Fitting a helical minibinder to a Sphingobium peptidase-family protein

A surface that mixes greasy side chains, exposed backbone and charged groups makes competing demands on a binder. Nonpolar patches need close packing, but any polar group covered along the way loses its water and needs a new partner. This was the problem posed by a site of loops and short strands on the peptidase S24/S26A/S26B/S26C domain-containing protein of Sphingobium quisquiliarum.

The target sequence, possibly a single domain of the protein: MLPHPRERLIPVYAASLLFPEEDGVSLANELEVWEGDLSRPAAYMAAPFGRNDADRYFAIYIPGEAMEPRFKAGERVILDRIKPASIQTDVLVQLRDDTGRSLWTIGKLSARDRNLISLTQYRDKVTASIHRSKIRHIFPIIGMIDDDR

The starting binder, 81 residues long: MSPEELEKEERELKHKFYELYRKGKKALKEYVKNPENKEELIRILEAAEKFIEEHPEYFKRNLGHYFALKNLIRFKEKVLA

A model of the two together, with the target as the first chain:
Amino acid sequence: MLPHPRERLIPVYAASLLFPEEDGVSLANELEVWEGDLSRPAAYMAAPFGRNDADRYFAIYIPGEAMEPRFKAGERVILDRIKPASIQTDVLVQLRDDTGRSLWTIGKLSARDRNLISLTQYRDKVTASIHRSKIRHIFPIIGMIDDDR
Amino acid sequence: MSPEELEKEERELKHKFYELYRKGKKALKEYVKNPENKEELIRILEAAEKFIEEHPEYFKRNLGHYFALKNLIRFKEKVLA
């Protein structure tokens, strides 16, 4: 058997912009929302932190401009599958969608309580709340990897 | 070519990427508001296609920029339909 334990690649995912006339996501509340599929990596990258990164971390290419100037379109960020998200940190939110689409949004986790989270997208300073029943997962963004190589 | 020349070329292409991406996103937003203005959007999307075609090595090194432009370009079919 070919050993893979020493190759520590993590998946990198890309998202698609939704065409506005086909958007049915009412929870958007002016947040930019994308379609993304965490079962289909677009690429792979070297694991940044150590030996067991492949089960814990993944990356995405930042979709769109909503998080500028903090994150620019096409930049690569690392997400942690295990670490709980903290207030005032940037997060990827995977949304539940009744039509079966896999939807994402991104923002600073600016508030939360038992029923809601609030996300802020930086460029237009949009803040909106999302009911927890519409959230599949929240992943903290823990770093950015320079695309200079 | 020298390391300095390669670095300069990379910066110029990166700048062109962000310029095209910003223009494309803006044009898409304007098209949604005013569908009669689709010619501007199509022109920008075709410029993005040409940019990818002309610089394959840049986009091999910058996959996130490649996917960002391909994401925009896919709307060309929707606009032309």

Every structure and every verdict on binding here came from prediction, and none from measurement.

The binder faced the target with its first and fourth helices. Each candidate carried several replacements, all in the binder, and was compared with the parent, the best design up to that point.

The first candidate combined Phe17Tyr, Gly64Leu and Phe67Trp. Phe17 had grazed target Ala73, Gly64 had brushed target Tyr61 and Gly74, and Phe67 had packed against target Ala14, Ala42 and Tyr61. It ranked far lower, and no reliable bound arrangement emerged. All three replacements added bulk, so crowding was a plausible cause.

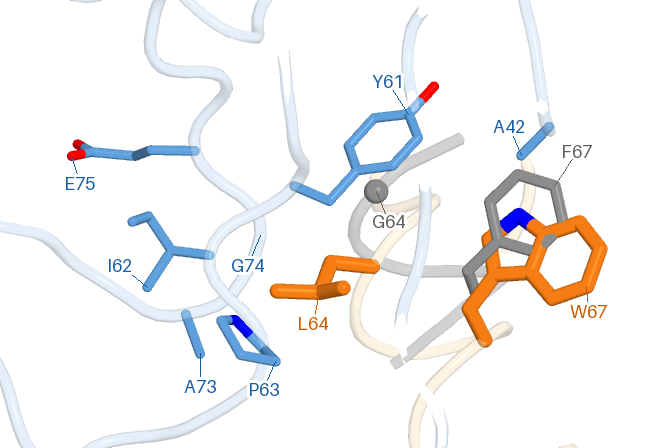
Gly64Leu and Phe67Trp near target Ala42, Tyr61 and Gly74, with old side chains gray, new ones orange and target residues blue. Each close-up shows one of several predicted models, with close polar atoms joined by dashes; only those that persist from model to model count as bonds in the text.

Next came Tyr21Phe, Arg22Val and Phe67Met. Tyr21 had hydrogen-bonded to the backbone of target Gly64 while lying against Gly64, Glu65 and Ala73. Arg22 had skimmed target Glu65, and Phe67 had occupied its nonpolar patch. The result ranked lower. Phe21 kept the packing but lacked the hydroxyl for the hydrogen bond, Val22 remained marginal, and Met67 reached only target Ala14. Either the missing bond or the thinner packing could have been responsible.

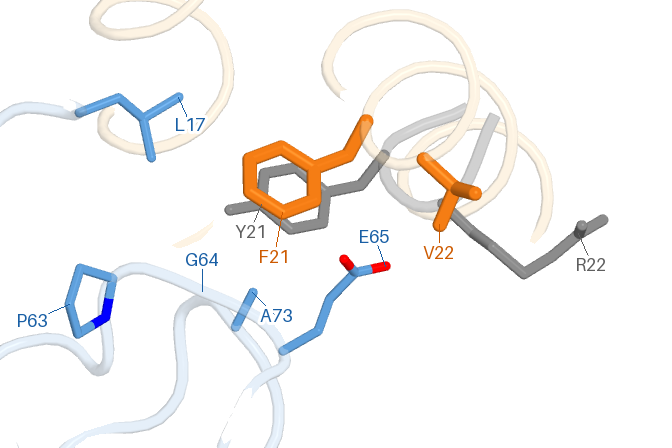
Tyr21Phe and Arg22Val beside target Gly64, Glu65 and Ala73.

Gly64Glu, Asn71Arg and Arg74Glu altered the fourth helix. Gly64 had been at the edge of contact, Asn71 had hydrogen-bonded to the backbone of target Ala15 and Leu17, and Arg74 had bonded to that of Leu17. The ranking fell far, with no dependable placement on the target. Glutamate cannot donate hydrogen bonds as arginine does, and the larger side chains at 64 and 71 may have fitted poorly.

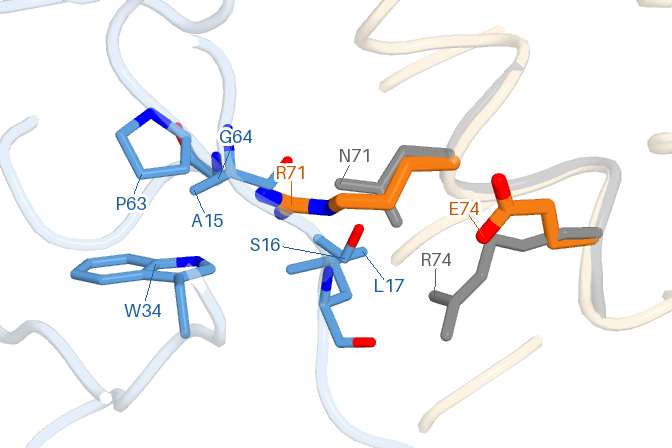
Asn71Arg and Arg74Glu, laid onto the parent's pose, near target Ala15, Ser16 and Leu17.

Another candidate carried Lys29Arg, His65Ile and Phe67Tyr. Lys29 had sat near the like charge of target Arg123, His65 had rested on target Gly74, and Phe67 on Ala14, Ala42 and Tyr61. It ranked below the parent. Arg29 found no lasting partner, Ile65 hardly reached Gly74, and Tyr67 kept the old packing, while binder Lys14 gained salt bridges to target Asp146 and Asp148. Placing a hydroxyl in a nonpolar patch may have been costly, though the contacts did not settle this.

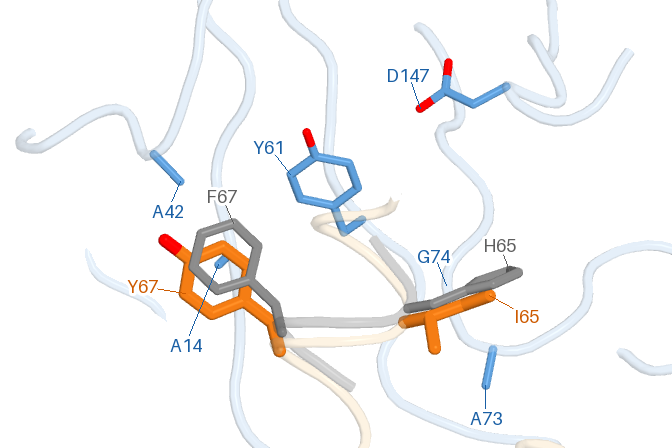
Phe67Tyr and His65Ile near target Ala14, Ala42, Tyr61 and Gly74.

Asn71Phe, Arg74Glu and Phe75Met replaced the two residues that bonded to the target's backbone around Leu17, along with a ring that had covered target Leu17, Leu18 and Phe19. This combination ranked lower. Phe71 lay against target Ala14, Ala15 and Ser16 without hydrogen bonding, Glu74 lost contact, and Met75 missed Leu18. Nonpolar packing apparently did not make up for the lost backbone bonds.

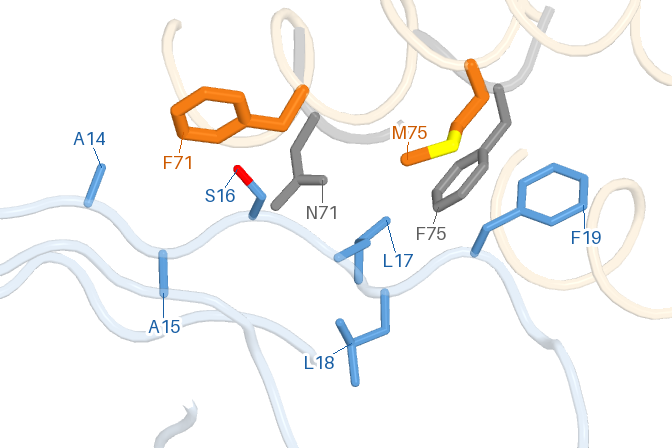
Asn71Phe and Phe75Met along the target stretch from Ala14 to Phe19.

In His65Met, Asn71Tyr and Phe75Leu, the outgoing residues had touched target Gly74, the Ala15 to Leu17 loop, and Leu17 to Phe19, respectively. A lower ranking followed. Met65 scarcely met Gly74, Tyr71 packed only on Ser16, Leu75 only on Phe19, and binder Arg74 lost its backbone bond. Once more, a ring at 71 seemed a poor substitute for a small amide that could pair with the loop.

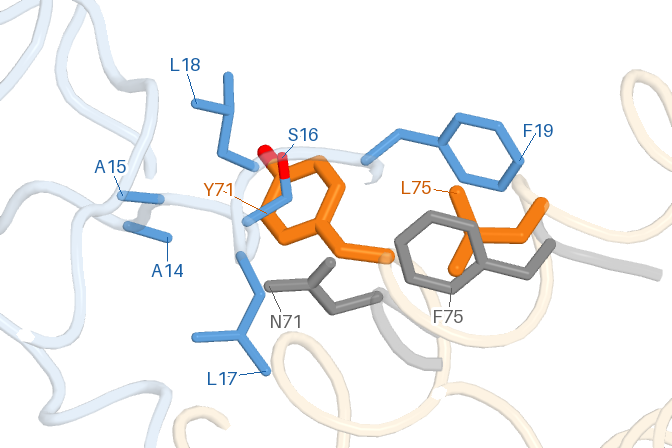
Asn71Tyr and Phe75Leu beside target Ser16, Leu17 and Phe19.

Leu28Phe, Val32Met and Leu72Arg changed residues that had packed on target Phe19, Pro20 and Leu17, in that order. The candidate ranked far lower. Phe28 still met Phe19, but Met32 lost its contact, Arg72 only grazed Leu17, and binder Lys25 lost its salt bridge to target Glu32. A charge in place of a leucine at this greasy loop was one likely liability.

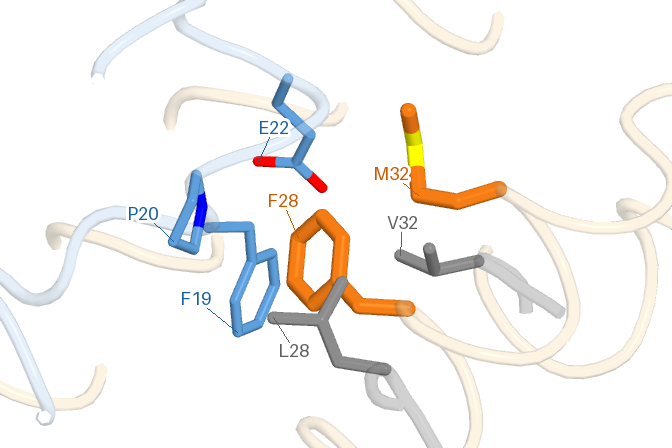
Val32Met and Leu28Phe near target Phe19, Pro20 and Glu22.

Tyr21Thr, Leu28Ile and Lys78Glu were tried together. Tyr21 had bonded to the backbone of target Gly64, Leu28 and Lys78 had both leaned on target Phe19, and Lys78 had formed a salt bridge with target Glu22. This design ranked far beneath the parent and yielded no trustworthy complex. Threonine was probably too short to do the tyrosine's job, and Glu78 would have faced an acid with an acid.

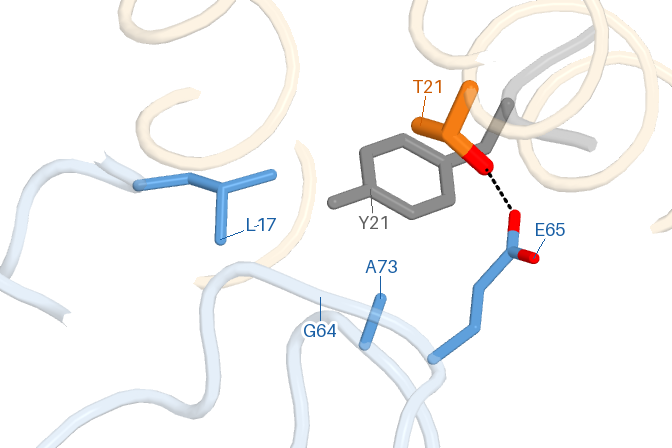
Tyr21Thr near target Leu17, Gly64, Glu65 and Ala73.

The following candidate brought Val32Ala, Leu63Val and Leu72Ala. Val32 had packed on target Pro20, Leu63 had brushed target Ala43 and Tyr61, and Leu72 had rested on target Leu17. It ranked far lower, and its position on the target was uncertain. Shrinking all three side chains may have removed packing at the interface or within the binder itself.

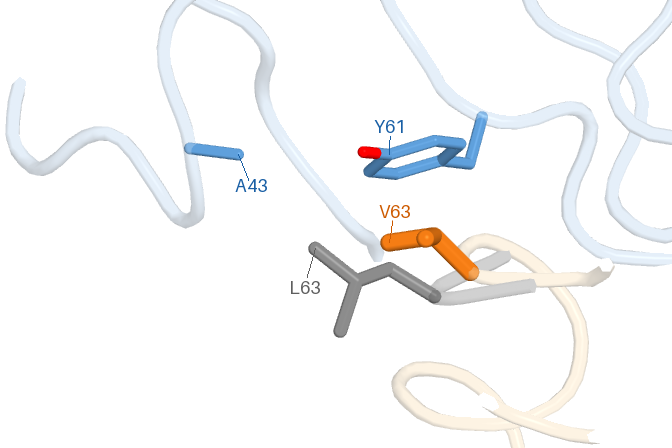
Leu63Val beside target Ala43 and Tyr61.

Tyr18Phe, Asn71Asp and Arg74Lys were chemically conservative. Tyr18 had packed on target Lys72 and bonded to the backbone of target Ala73, while Asn71 and Arg74 had bonded to the backbone of the Ala15 to Leu17 loop. The set ranked lower. Phe18 kept only the packing, Asp71 held Leu17 but lost Ala15, and Lys74 merely brushed target Ser16. Each replacement gave up a backbone hydrogen bond, which suggested that similar shape alone was not enough.

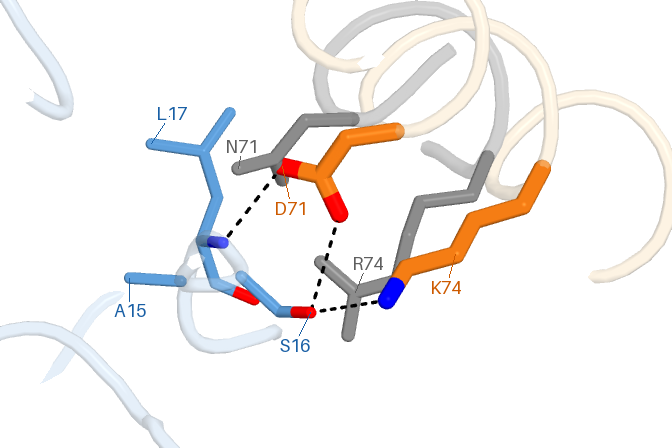
Asn71Asp and Arg74Lys against target Ala15, Ser16 and Leu17.

Then came Lys23Ala, His65Arg and Lys78Arg. Lys23 had no regular partner on the target, His65 had lain on target Gly74, and Lys78 had engaged target Phe19 and Glu22. This candidate ranked higher and became the parent, with all three replacements carried forward. Arg65 formed salt bridges with target Asp146 and Asp148, Arg78 preserved the lysine's contacts, and Ala23 stayed out of contact. Binder Arg22 also paired with target Glu68, though close to the like charge of Lys72. A long, positive side chain reaching the target's acidic tail was a likely contributor, but was not tested alone.

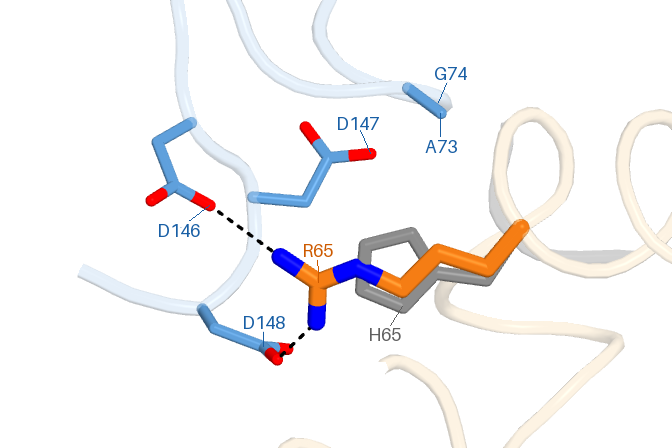
His65Arg near target Gly74, Asp146, Asp147 and Asp148.

Pro3Leu, Val32Leu and Arg74Lys were made on this new parent, where Pro3 was out of contact, Val32 packed on target Pro20 and Glu21, and Arg74 lightly touched target Ser16 and Leu17. The ranking dropped. Leu32 shifted to target Phe19 and Glu22, and neither Leu3 nor Lys74 engaged the target. Binder Asn71 and Leu72 stopped packing on Leu17, a loosening that may have outweighed new salt bridges elsewhere.

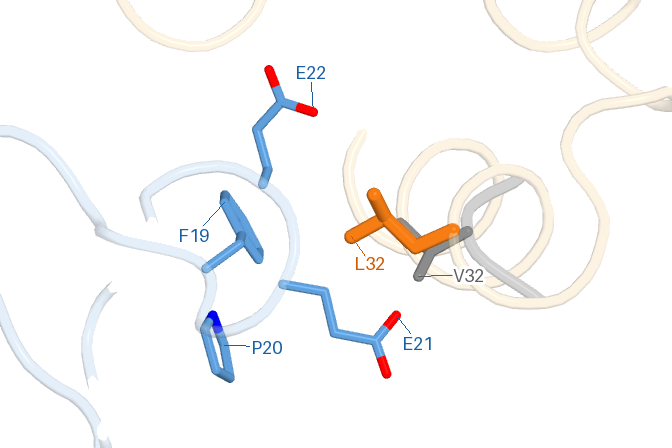
Val32Leu beside target Phe19, Pro20, Glu21 and Glu22.

Tyr18His, Tyr21Glu and Arg65Trp followed. The tyrosines had bonded to the backbone of target Ala73 and Pro63, respectively, and Arg65 had paired with target Asp146 and Asp148. The candidate ranked far lower, with no convincing docked structure. It had given up all these polar partners at once, and Glu21 would probably have been repelled by target Glu65.

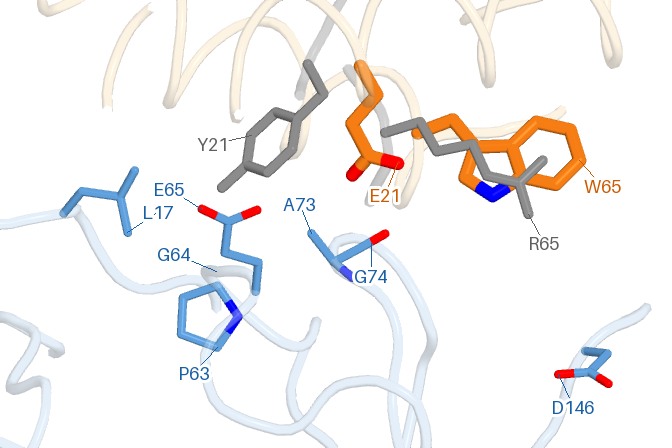
Arg65Trp and Tyr21Glu near target Pro63, Glu65, Ala73 and Asp146.

A further candidate joined Glu10Asn, Lys25Arg and Lys29Arg. Glu10 had sat near the like charge of target Asp148, Lys25 had paired with target Glu32 and packed on Glu65, and Lys29 had no consistent contact. It ranked above the parent and took its place, keeping all three replacements. Asn10 removed the like-charge pairing, Arg25 added packing on target Leu17, and Arg29 bridged to target Glu65, although it lay near Arg123. Binder Arg22 lost its own bridge to Glu65, and Leu72 and Phe75 came off Leu17. Better overall charge matching was a reasonable explanation, since Lys29Arg had found no partner in an earlier combination.

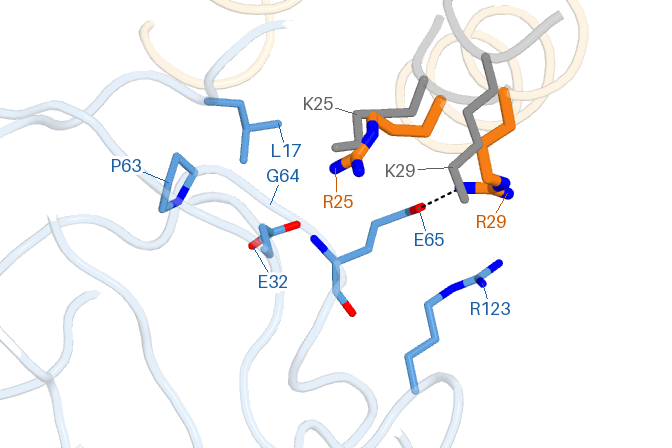
Lys25Arg and Lys29Arg among target Leu17, Glu32, Glu65 and Arg123.

Tyr18Phe, Arg25Val and Tyr58Trp were applied to that design. Tyr18 had bonded to the backbone of target Ala73, Arg25 had spanned target Leu17, Glu32 and Glu65, and Tyr58 had been out of contact. They ranked lower together. Phe18 again lost the backbone bond, Val25 hardly reached the target, Trp58 made no contact, and binder Arg29 let go of Glu65. Weaker polar contacts along the first helix were the probable cause.

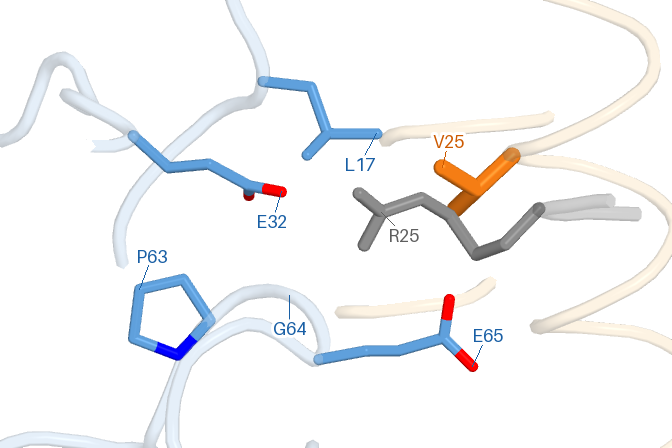
Arg25Val near target Leu17, Glu32 and Glu65.

Arg25Lys, Arg65His and Arg78Lys restored three starting residues, replacing arginines that had paired with target Glu32, the tail aspartates and Glu22, respectively. This one also ranked lower. Lys25 kept its salt bridge but lost its packing, His65 returned to target Gly74, and Lys78 still held Glu22. Binder Lys14 lost target Asp148, and Arg29 lost Glu65. The arginines thus appeared useful as a group.

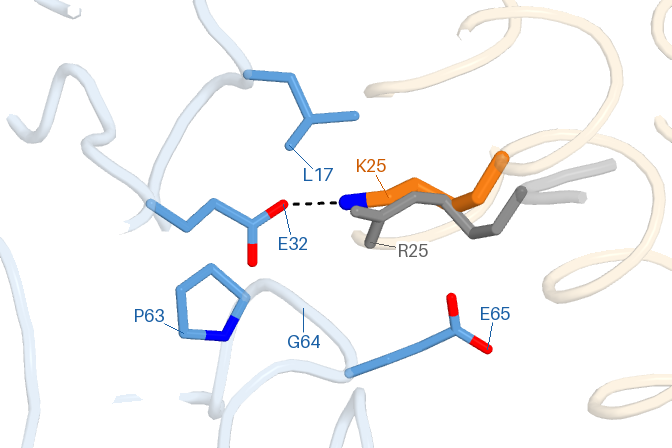
Arg25Lys near target Leu17, Glu32 and Glu65.

In Arg29Ile, Leu63Glu and Arg74Val, the old residues had supplied a salt bridge to target Glu65, packing on target Tyr61 and a hydrogen bond to target Ser16. The candidate came in below the parent. Glu63 hydrogen-bonded to Tyr61, but Ile29 and Val74 had no stable contacts. Trading positive charges for a negative one may have suited this acidic site poorly.

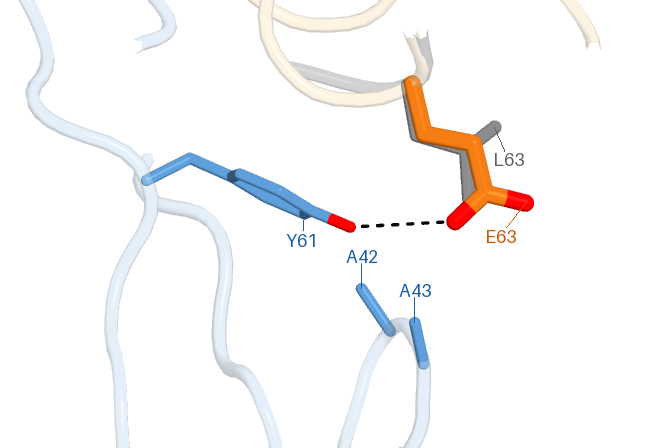
Leu63Glu beside target Ala42, Ala43 and Tyr61.

Val32Tyr, Arg74Phe and Phe75Val came next. In this parent Val32 had no lasting contact, Arg74 bonded to target Ser16, and Phe75 packed on target Phe19. The candidate ranked about level, so the parent was kept. Tyr32 spread over target Phe19, Pro20 and Glu21, and Val75 still reached Phe19. Phe74 lost contact, and binder Arg25 lost target Leu17 and Glu32. The new packing may have offset those losses.

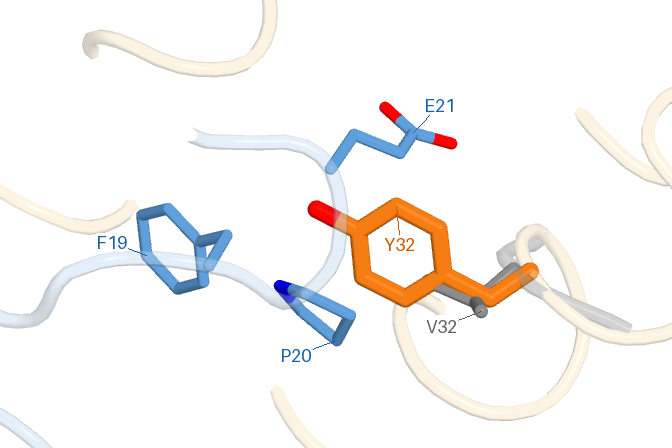
Val32Tyr against target Phe19, Pro20 and Glu21.

Arg25Leu, Arg29Lys and Arg65Leu replaced residues that had formed salt bridges with target Glu32, Glu65 and the tail aspartates. The ranking was essentially unchanged, and the parent stayed. Leu25 packed on target Glu65, Leu65 on target Gly74, and Lys29 remained near Arg123 without a salt bridge. Binder Tyr18 gained packing on target Ala73, and Tyr21 moved its backbone bond to Gly64. The contacts did not fully explain the tie, but it showed that these salt bridges were not indispensable in the model.

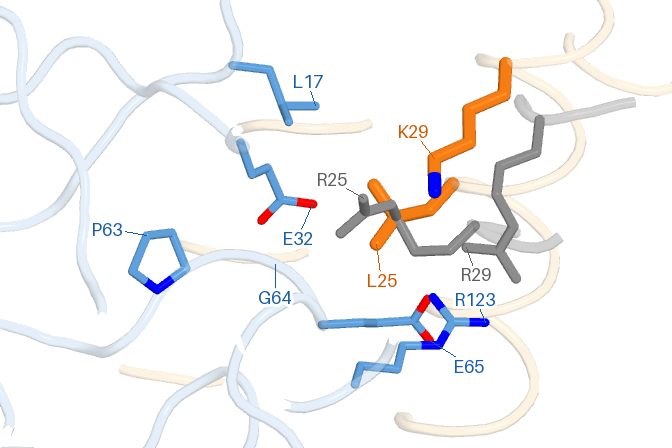
Arg25Leu and Arg29Lys near target Leu17, Glu32, Glu65 and Arg123.

The best design overall carried Glu10Asn, Lys23Ala, Lys25Arg, Lys29Arg, His65Arg and Lys78Arg. It ranked higher than the start, and its interface was predicted with confidence.

Its sequence: MSPEELEKENRELKHKFYELYRAGRKALREYVKNPENKEELIRILEAAEKFIEEHPEYFKRNLGRYFALKNLIRFKERVLA

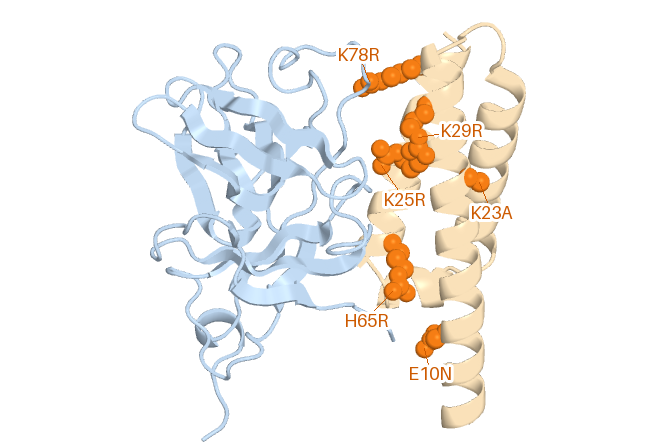
The whole final complex, with the target pale blue, the binder pale orange and the side chains that differ from the start shown as orange spheres.

The predictions favored a binder that paired with the target's exposed backbone and covered its nonpolar patches. On the binder, that meant tyrosines at 18 and 21 for target Ala73 and the Pro63 to Gly64 turn, and a small amide at 71 for the loop at Ala15 and Ser16. It also meant phenylalanine at 67 against target Ala14, Ala42 and Tyr61, with leucine at 63 beside Tyr61 and nonpolar residues at 28 and 75 against Phe19. Every candidate that altered 18, 21, 67 or 71 ranked lower, although always with other replacements present.

Around that core, the predictions favored positive side chains facing the target's acids: Lys14 and Arg65 toward Asp146 and Asp148, Arg25 toward Glu32, Arg29 toward Glu65, and Arg78 toward Glu22. This rim was more negotiable, since leucines at 25 and 65 appeared in one tie, and changes at 32, 74 and 75 in another. The predictions disfavored combinations that added acids near the target's acids, enlarged binder Gly64, replaced binder Leu72 with a small or charged residue, or stripped the hydroxyls from the interface tyrosines.